User: The target is a small secreted protein from Methylocucumis oryzae, and the binder is a nanobody.

Target: MTMKSLFAFLTLLFSINFAYAVGEPMNENFTDLINAATQSVELGKQGNSEGFLTSVDAALDVVKEQKMKGDSPKLQRVSTKLKNAKKLGKEGKLSEATVAVEEALAVIK

Starting nanobody: QVQLVESGGGSVQAGGSLRLSCAASGSTFSVYSIGWYRQAPGKQRELVAAISSNGRTKYADFVKGRFTISRDNAKNTVYLQMNSLKPEDTAVYYCKASLGPIDLDGLLFSYWGQGTQVTVSS

Predicted structure:
């Protein structure tokens, strides 16, 4: 991806944990999870409530698929935090919902 | 990464039908929202239809009732059934996959196919 610099340049930080680049099939699924949650955070920071909720649902769908391959305490914690984020977003508490997604991202690392 | 390949385009008489396919490669296709866009020469790309990971659908007003979007997650494929085609439907049709809203530009994690030509003659 060419650095478009978004040219307002300034609003988008990509943070990828390269420790997950090597890996098991679960690392590929974690990539989609991280990407969906990251997109949720960015949309939440932009005040886009509908976009935030759409991306949180994508993240929850990834967790659901990963649980079908083998559940874990880590996946349970991520799921709980994302479900809370969805609830908060539906209640119009977008800033708090966004923080809840950031907390879910921290659990994944 | 999701890679998308469209197929099913071609030439057809007005009033005819075509079925477009968007085949994806990737281990988690089922979690993506998928949309069909079209672009006629000299026009901006426009949303035609979208389907969420949960199967909810959305159609542009101009195609509602004539086109049907569906998905088969077991085959990693989304379809656009296009009936009652009109010359103004002539365009390149693109498939888009997204982990966010399908109709929002500038998303970090969205992917486009190469397009398939649809030509409708009078």
């Amino acid at each position: 991806m060419t650095m478009k610099s978004l040219f307002a340049f300034l609003t988008l930080l990509f943070s990828i944990n390269f420790a997950y680049a090597v890996g098991e099939p679960m690392n590929e699924n974690f990539t989609d999870l991280i990407n969906a949650a990251t997109q949720s955070v960015e949309l939440g920071k932009q005040g886009n409530s509908e976009g935030f909720l759409t991306s949180v649902d994508a993240a929850l769908d990834v967790v659901k698929e990963q649980k079908m391959k083998g559940d874990s305490p880590k996946l349970q914690r991520v799921s709980t935090k994302l479900k809370n984020a969805k609830k908060l977003g539906k209640e119009g508490k977008l800033s708090e919902a966004t923080v809840a997604v950031e907390e879910a991202l921290a659990v994944i690392k | 990464q999701v890679q998308l390949v469209e197929s099913g385009g071609g030439s057809v008489q007005a009033g005819g039908s075509l079925r477009l396919s968007c085949a994806a490669s990737g281990s988690t296709f089922s979690v993506y929202s998928i949309g069909w866009y079209r672009q006629a020469p000299g026009k901006q790309r426009e949303l035609v239809a979208a389907i969420s990971s949960n199967g909810r659908t959305k159609y542009a007003d101009f195609v509602k009732g004539r086109f049907t979007i569906s998905r088969d997650n077991a085959k990693n494929t989304v379809y656009l059934q296009m009936n009652s085609l009109k010359p103004e439907d002539t365009a390149v049709y693109y498939c888009k996959a997204s982990l966010g809203p399908i109709d929002l530009d500038g998303l970090l994690f969205s992917y486009w196919g190469q397009g398939t030509q649809v030509t409708v003659s009078s």

Where do they meet?

Advisor: On a mostly helical face of the target, where acidic D32, D57, D61 and E65 accompany polar N35, Q39 and T54 and nonpolar A36, A58 and V62. The structures and every shift in binding are computed by a model that rates predicted interfaces, so nothing here is measured. All changes are in the nanobody, and numbering runs sequentially along each chain, without an antibody scheme.

User: What does T28A/S30D/P101A do?

Advisor: In CDR1, T28 and S30 hydrogen-bond to target D32 and E65 respectively, while P101 in CDR3 rests on target G51 and T54. Predicted binding is far weaker, with no reliable placement. Losing the T28 hydroxyl and putting an acid beside target E65 could both hurt.

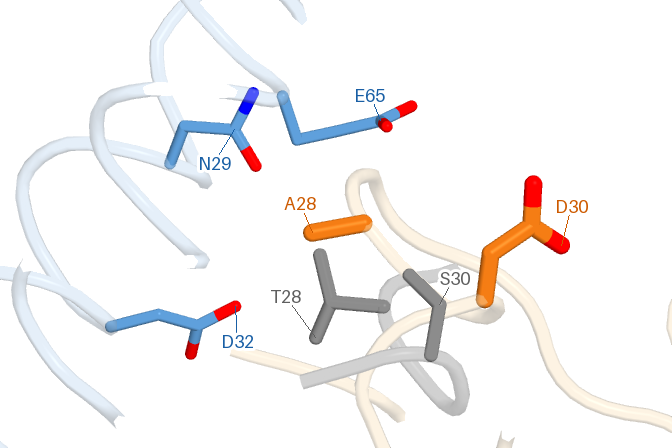
T28A and S30D near target N29, D32 and E65, with old side chains gray, new ones orange and target residues blue. Throughout, dashed lines are the polar contacts of just the one model drawn; only those that persist from model to model count as bonds in the text.

User: And L99I/P101H/F109T, all in CDR3?

Advisor: L99 lies against target N35 and A36, P101 against G51 and T54, and F109 against N35, T38 and Q39. The variant underperforms the start badly in silico, and its position is uncertain. Threonine may cover too little of the surface under the F109 ring, though no change is isolated.

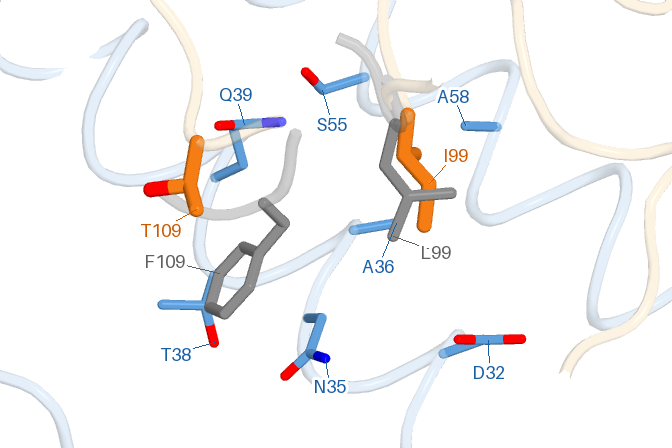
L99I and F109T overlaid on the earlier pose, near target N35, A36, T38 and Q39.

User: What about S98F/L107K/F109Y?

Advisor: In CDR3, S98 has no steady partner, L107 touches target Q39 and L43, and F109 covers N35, T38 and Q39. This is far inferior by the score, and no trustworthy complex emerges. Added bulk or polarity might disrupt the loop's fit.

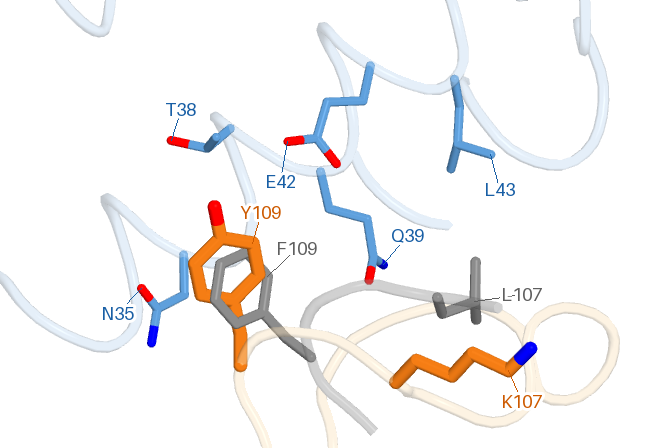
F109Y and L107K near target N35, T38, Q39 and L43.

User: How does V31I/N54M/P101I fare?

Advisor: V31 in CDR1 sits against target D61, V62 and E65, N54 in CDR2 grazes D61, and P101 meets G51 and T54. Predicted binding is much weaker, with no dependable arrangement. All three side chains grow, so crowding is plausible.

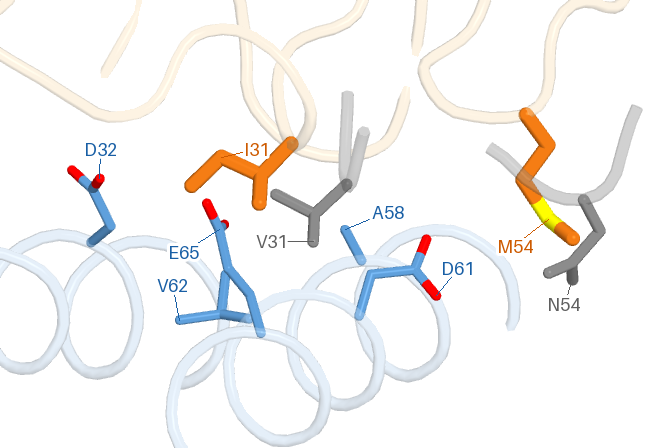
V31I and N54M near target A58, D61, V62 and E65.

User: What happens with G100D alone?

Advisor: G100 in CDR3 brushes target Q39, T54 and S55. The change underperforms severely in silico and leaves the docking unresolved. Glycine needs little room and allows unusual backbone angles, so aspartate may crowd or strain the loop, or bring unwelcome charge.

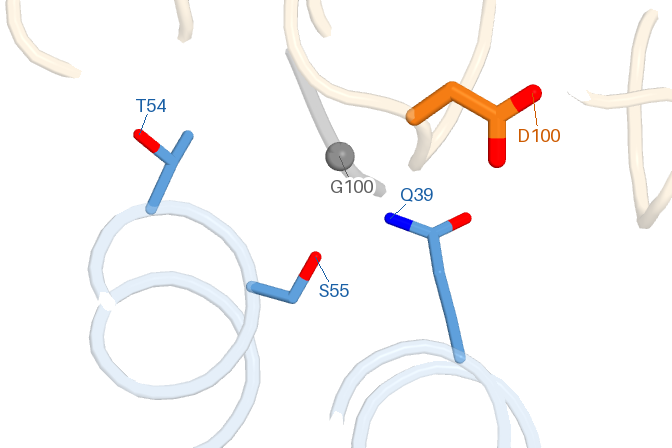
G100D near target Q39, T54 and S55.

User: And V31L/L108V/F109I?

Advisor: V31 meets target D61, V62 and E65, while the L108 and F109 backbones hydrogen-bond to target Q39. The result is far inferior by the score, without a convincing placement, so the start remains the current lead. Side chains branching close to the backbone might disturb those bonds, or leucine might crowd position 31.

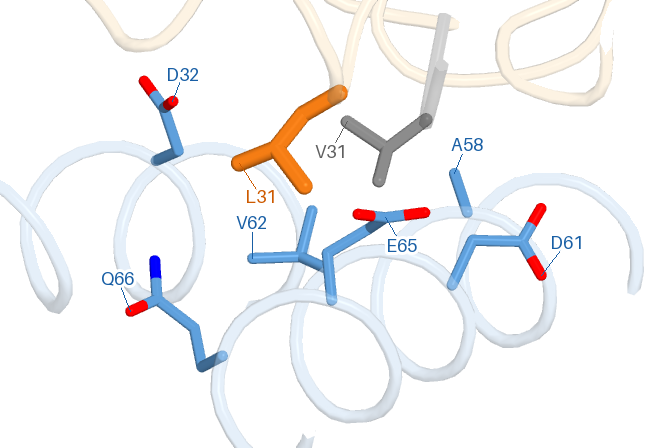
V31L near target A58, D61, V62 and E65.

User: What comes of S27I/S30L/L107N?

Advisor: S27 in CDR1 skims target E28, S30 hydrogen-bonds to E65, and L107 touches Q39 and L43. Predicted binding is stronger, and this becomes the current lead. L30 now lies along target D61 and E65, while I27 and N107 only graze D32 and Q39 respectively. T28 gains packing against target D32 and V62, and V31 against A58, although the hydrogen bonds from S53 to target D61 and L99 to S55 disappear. Leucine may suit the carbon portions of the acidic side chains, but the credit belongs to the set.

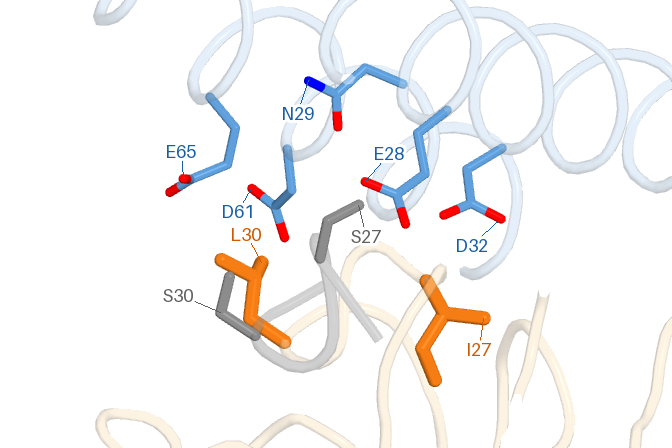
S30L and S27I near target E28, D32, D61 and E65.

User: On that background, what does G26S/L99F/G100T do?

Advisor: G26 in CDR1 has no stable contact. L99 touches target N35 and A36 and bonds through its backbone to Q39, which G100 brushes. The variant greatly underperforms in silico and cannot be placed reliably. Positions 99 and 100 may lack room for larger residues.

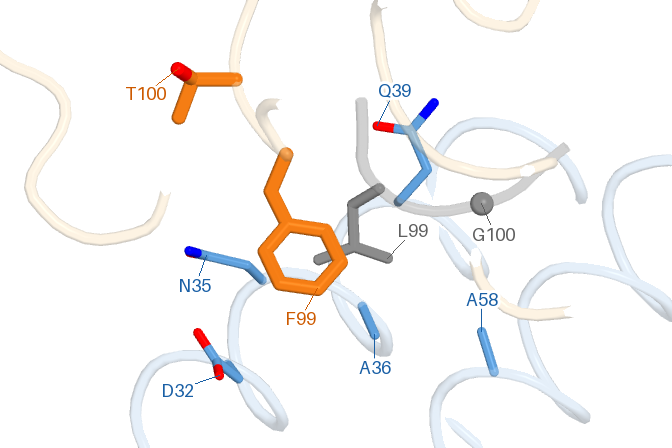
L99F and G100T near target N35, A36, Q39 and A58.

User: And S53R by itself?

Advisor: S53 in CDR2 has no steady partner in the current lead. Arginine is superior by the score and is carried forward. It lies against target D57 and A58 and forms a salt bridge with D61. Its reach and positive charge probably suit this acidic patch, and here the gain traces to a single change.

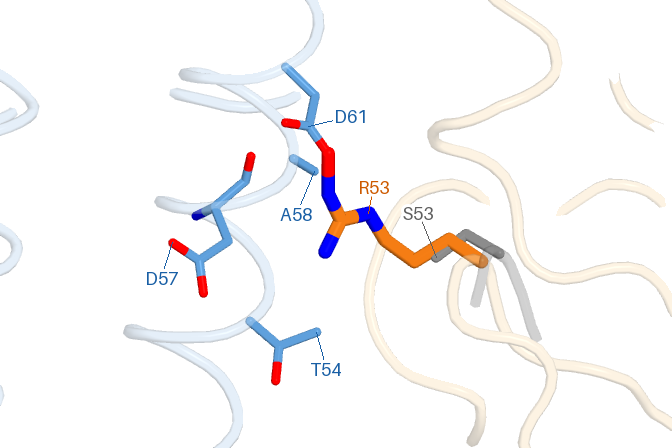
S53R near target T54, D57, A58 and D61.

User: What about P101A alone?

Advisor: P101 now rests on target L43 and T54. Predicted binding is far weaker, and the complex is poorly defined. In this background, the proline ring may supply useful packing or hold CDR3 in shape.

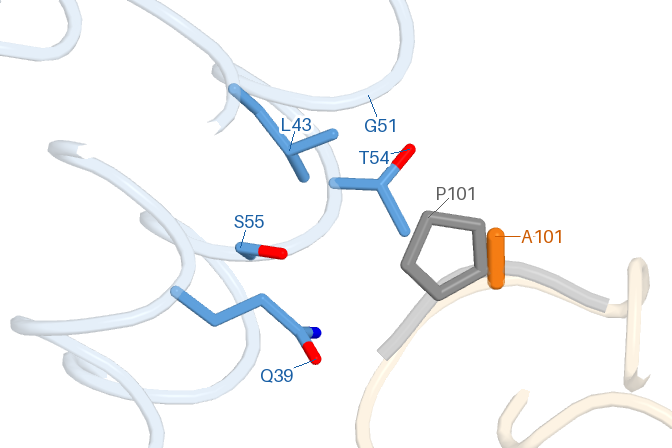
P101A overlaid on the earlier pose, near target L43, G51 and T54.

User: How does the round with T28I/L108I/F109Q go?

Advisor: T28 hydrogen-bonds to target D32 through both side chain and backbone, L108 bonds to Q39, and F109 covers N35 and T38. It is far inferior by the score, with no settled geometry. Isoleucine lacks threonine's hydroxyl and glutamine lacks an aromatic face, and either loss could matter.

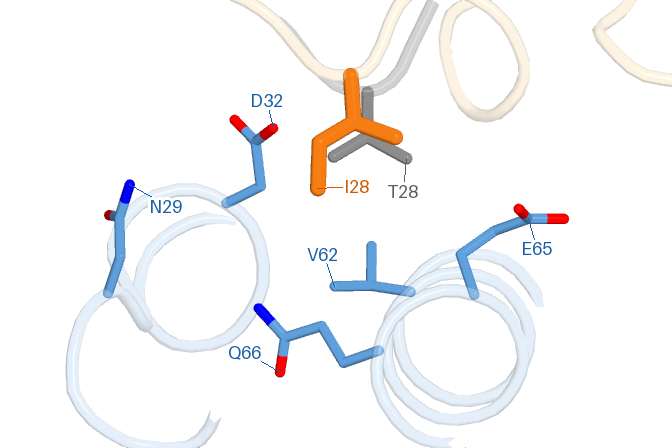
T28I near target N29, D32, V62 and E65.

User: And T28I/L30F/F109Y?

Advisor: T28 bonds to target D32, L30 lies along D61 and E65, and F109 meets N35 and T38. This underperforms heavily in silico, leaving new contacts unknown. The missing T28 hydroxyl is again a suspect, alongside the bulkier residues at 30 and 109.

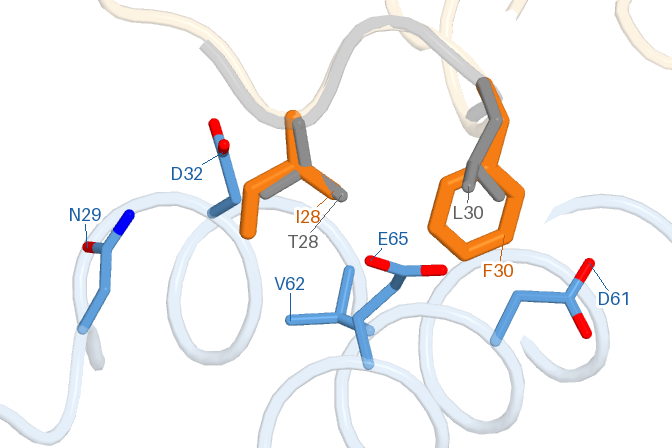
T28I and L30F overlaid on the earlier pose, near target D32, D61, V62 and E65.

User: What does V31A/P101A/N107F give?

Advisor: V31 touches target A58, D61 and V62, P101 touches L43 and T54, and N107 touches Q39. The combination outperforms the current lead in silico and replaces it. A31 keeps only target A58, A101 grazes T54, and F107 has no steady partner. A backbone hydrogen bond to target Q39 passes from L108 to F109. A smaller residue at 31 may let the loops settle differently. P101A is accommodated here despite its result alone, which the contacts do not explain.

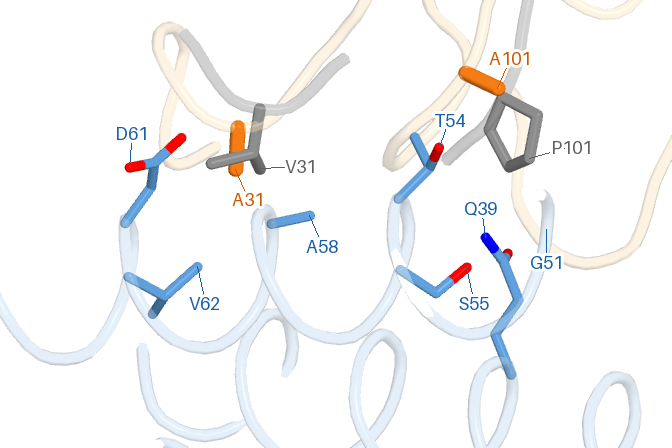
V31A and P101A near target T54, A58, D61 and V62.

User: From there, what about T28R/L99Q/G100Y?

Advisor: T28 bonds to target D32, L99 sits on N35 and A36, and G100 skims T54 and A58. Predicted binding is much weaker, with no credible docking. Arginine might seem suited to the nearby acids, but extra bulk at 28 and 100, or polarity at 99, could outweigh any attraction.

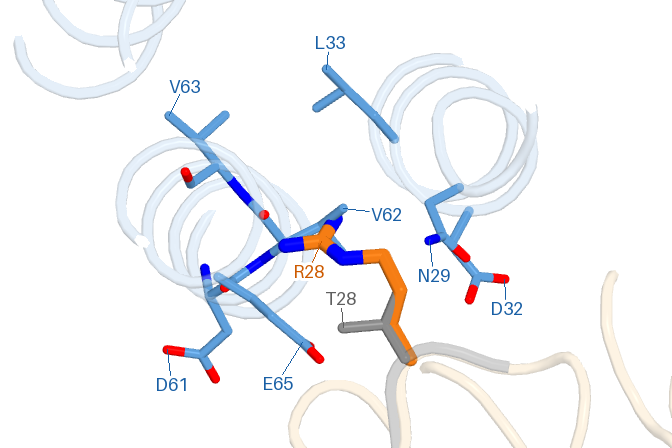
T28R overlaid on the earlier pose, near target D32, V62 and E65.

User: And L30N/L99G/L108I?

Advisor: L30 contacts target D61, L99 contacts N35 and A36, and L108 contacts Q39. By the score, the variant is greatly inferior, and its placement is doubtful. Replacing these leucines probably sacrifices well-fitted nonpolar surface.

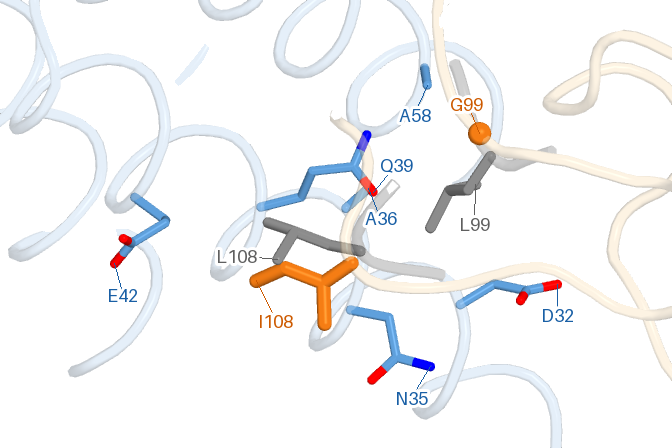
L99G and L108I overlaid on the earlier pose, near target N35, A36 and Q39.

User: What does L99G do on its own?

Advisor: L99 rests its side chain on target N35 and A36 and bonds its backbone to Q39. Glycine underperforms sharply in silico, with no reliable complex, so this change alone suffices for a large predicted loss. It likely removes packing and loosens the backbone facing target Q39.

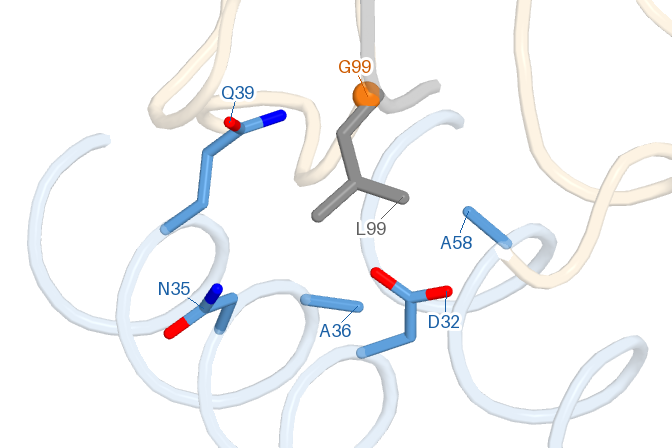
L99G overlaid on the earlier pose, near target N35, A36 and Q39.

User: What about the reversion A31V?

Advisor: A31 touches only target A58. Predicted binding is weaker with valine, so alanine stays. V31 adds contact with target V62, F107 with L43 and F109 with T38, but R53 leaves target D57 and F109 loses its backbone bond to Q39. The larger side chain may nudge the nanobody away from more valuable interactions.

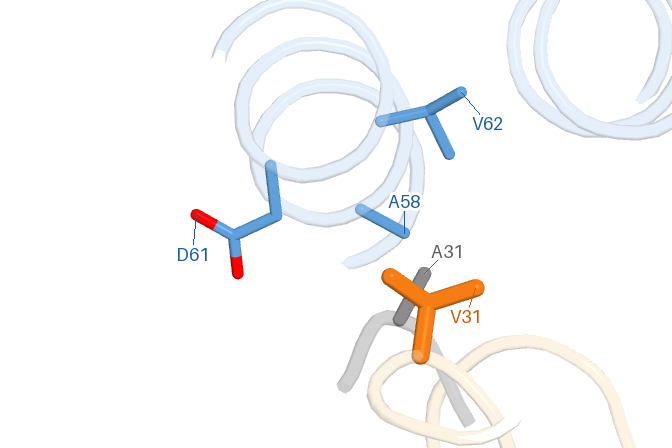
A31V near target A58, D61 and V62.

User: And I27S/L30S/A31V?

Advisor: I27 grazes target D32, L30 meets D61, and A31 meets A58. Restoring the starting CDR1 is far inferior by the score and leaves the binding mode unclear. The drop exceeds that for A31V alone, suggesting that I27, L30 or both contribute.

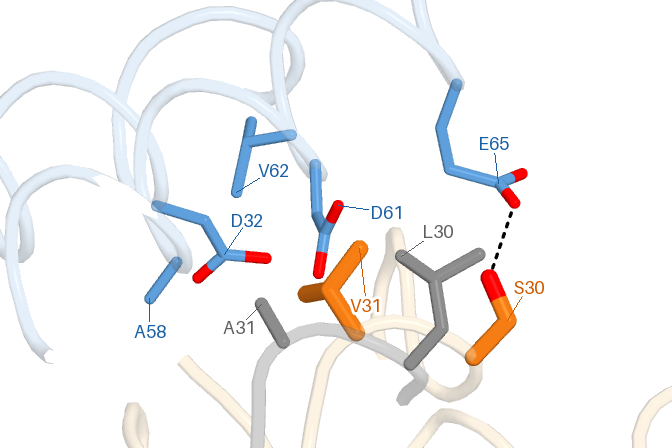
A31V and L30S near target A58, D61, V62 and E65.

User: How does L30S/R53S/S110D turn out?

Advisor: L30 touches target D61, R53 forms a salt bridge to it, and S110 in CDR3 has no steady contact. Predicted binding is far weaker. S30 regains its hydrogen bond to target E65, but S53 only brushes D61, D110 finds no partner, and F109 loses its backbone bond to Q39. The restored bond apparently cannot replace the lost packing and salt bridge, and the added negative charge may also hurt.

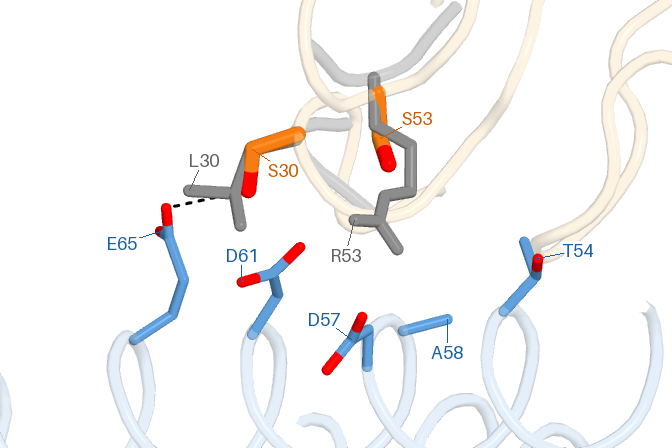
R53S and L30S near target D57, A58, D61 and E65.

User: Which design is best overall?

Advisor: The one carrying S27I/S30L/V31A/S53R/P101A/L107F. It far outperforms the start in silico, and its predicted interface is moderately confident.

Final nanobody: QVQLVESGGGSVQAGGSLRLSCAASGITFLAYSIGWYRQAPGKQRELVAAISRNGRTKYADFVKGRFTISRDNAKNTVYLQMNSLKPEDTAVYYCKASLGAIDLDGFLFSYWGQGTQVTVSS

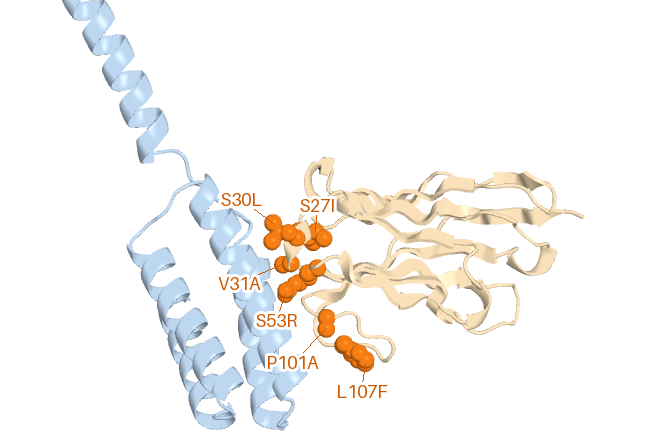
The whole final complex, with the target pale blue, the nanobody pale orange and side chains that differ from the start as orange spheres.

User: What does this target want from a binder?

Advisor: On the acidic part of the site, the predictions favor hydroxyl-bearing T28 and Y32 for hydrogen bonds to target D32, and a long, positive R53 for the salt bridge to target D61. Nearby they favor nonpolar leucine at 30 against target D61, and small alanine at 31 against A58.

In CDR3, they favor leucine at 99 over target N35 and A36, leucine at 108 beside Q39, and phenylalanine at 109 across N35 and Q39, with the backbones of 99 and 109 bonding to target Q39. Single changes support A31, R53, L99 and G100, while the other preferences rest on contacts or grouped changes.

The predictions argue against stripping the side chain from 99, replacing glycine at 100 or enlarging 31, and less directly against giving up T28 or F109. Position 101 depends on context, with alanine favored only in the company of V31A/N107F.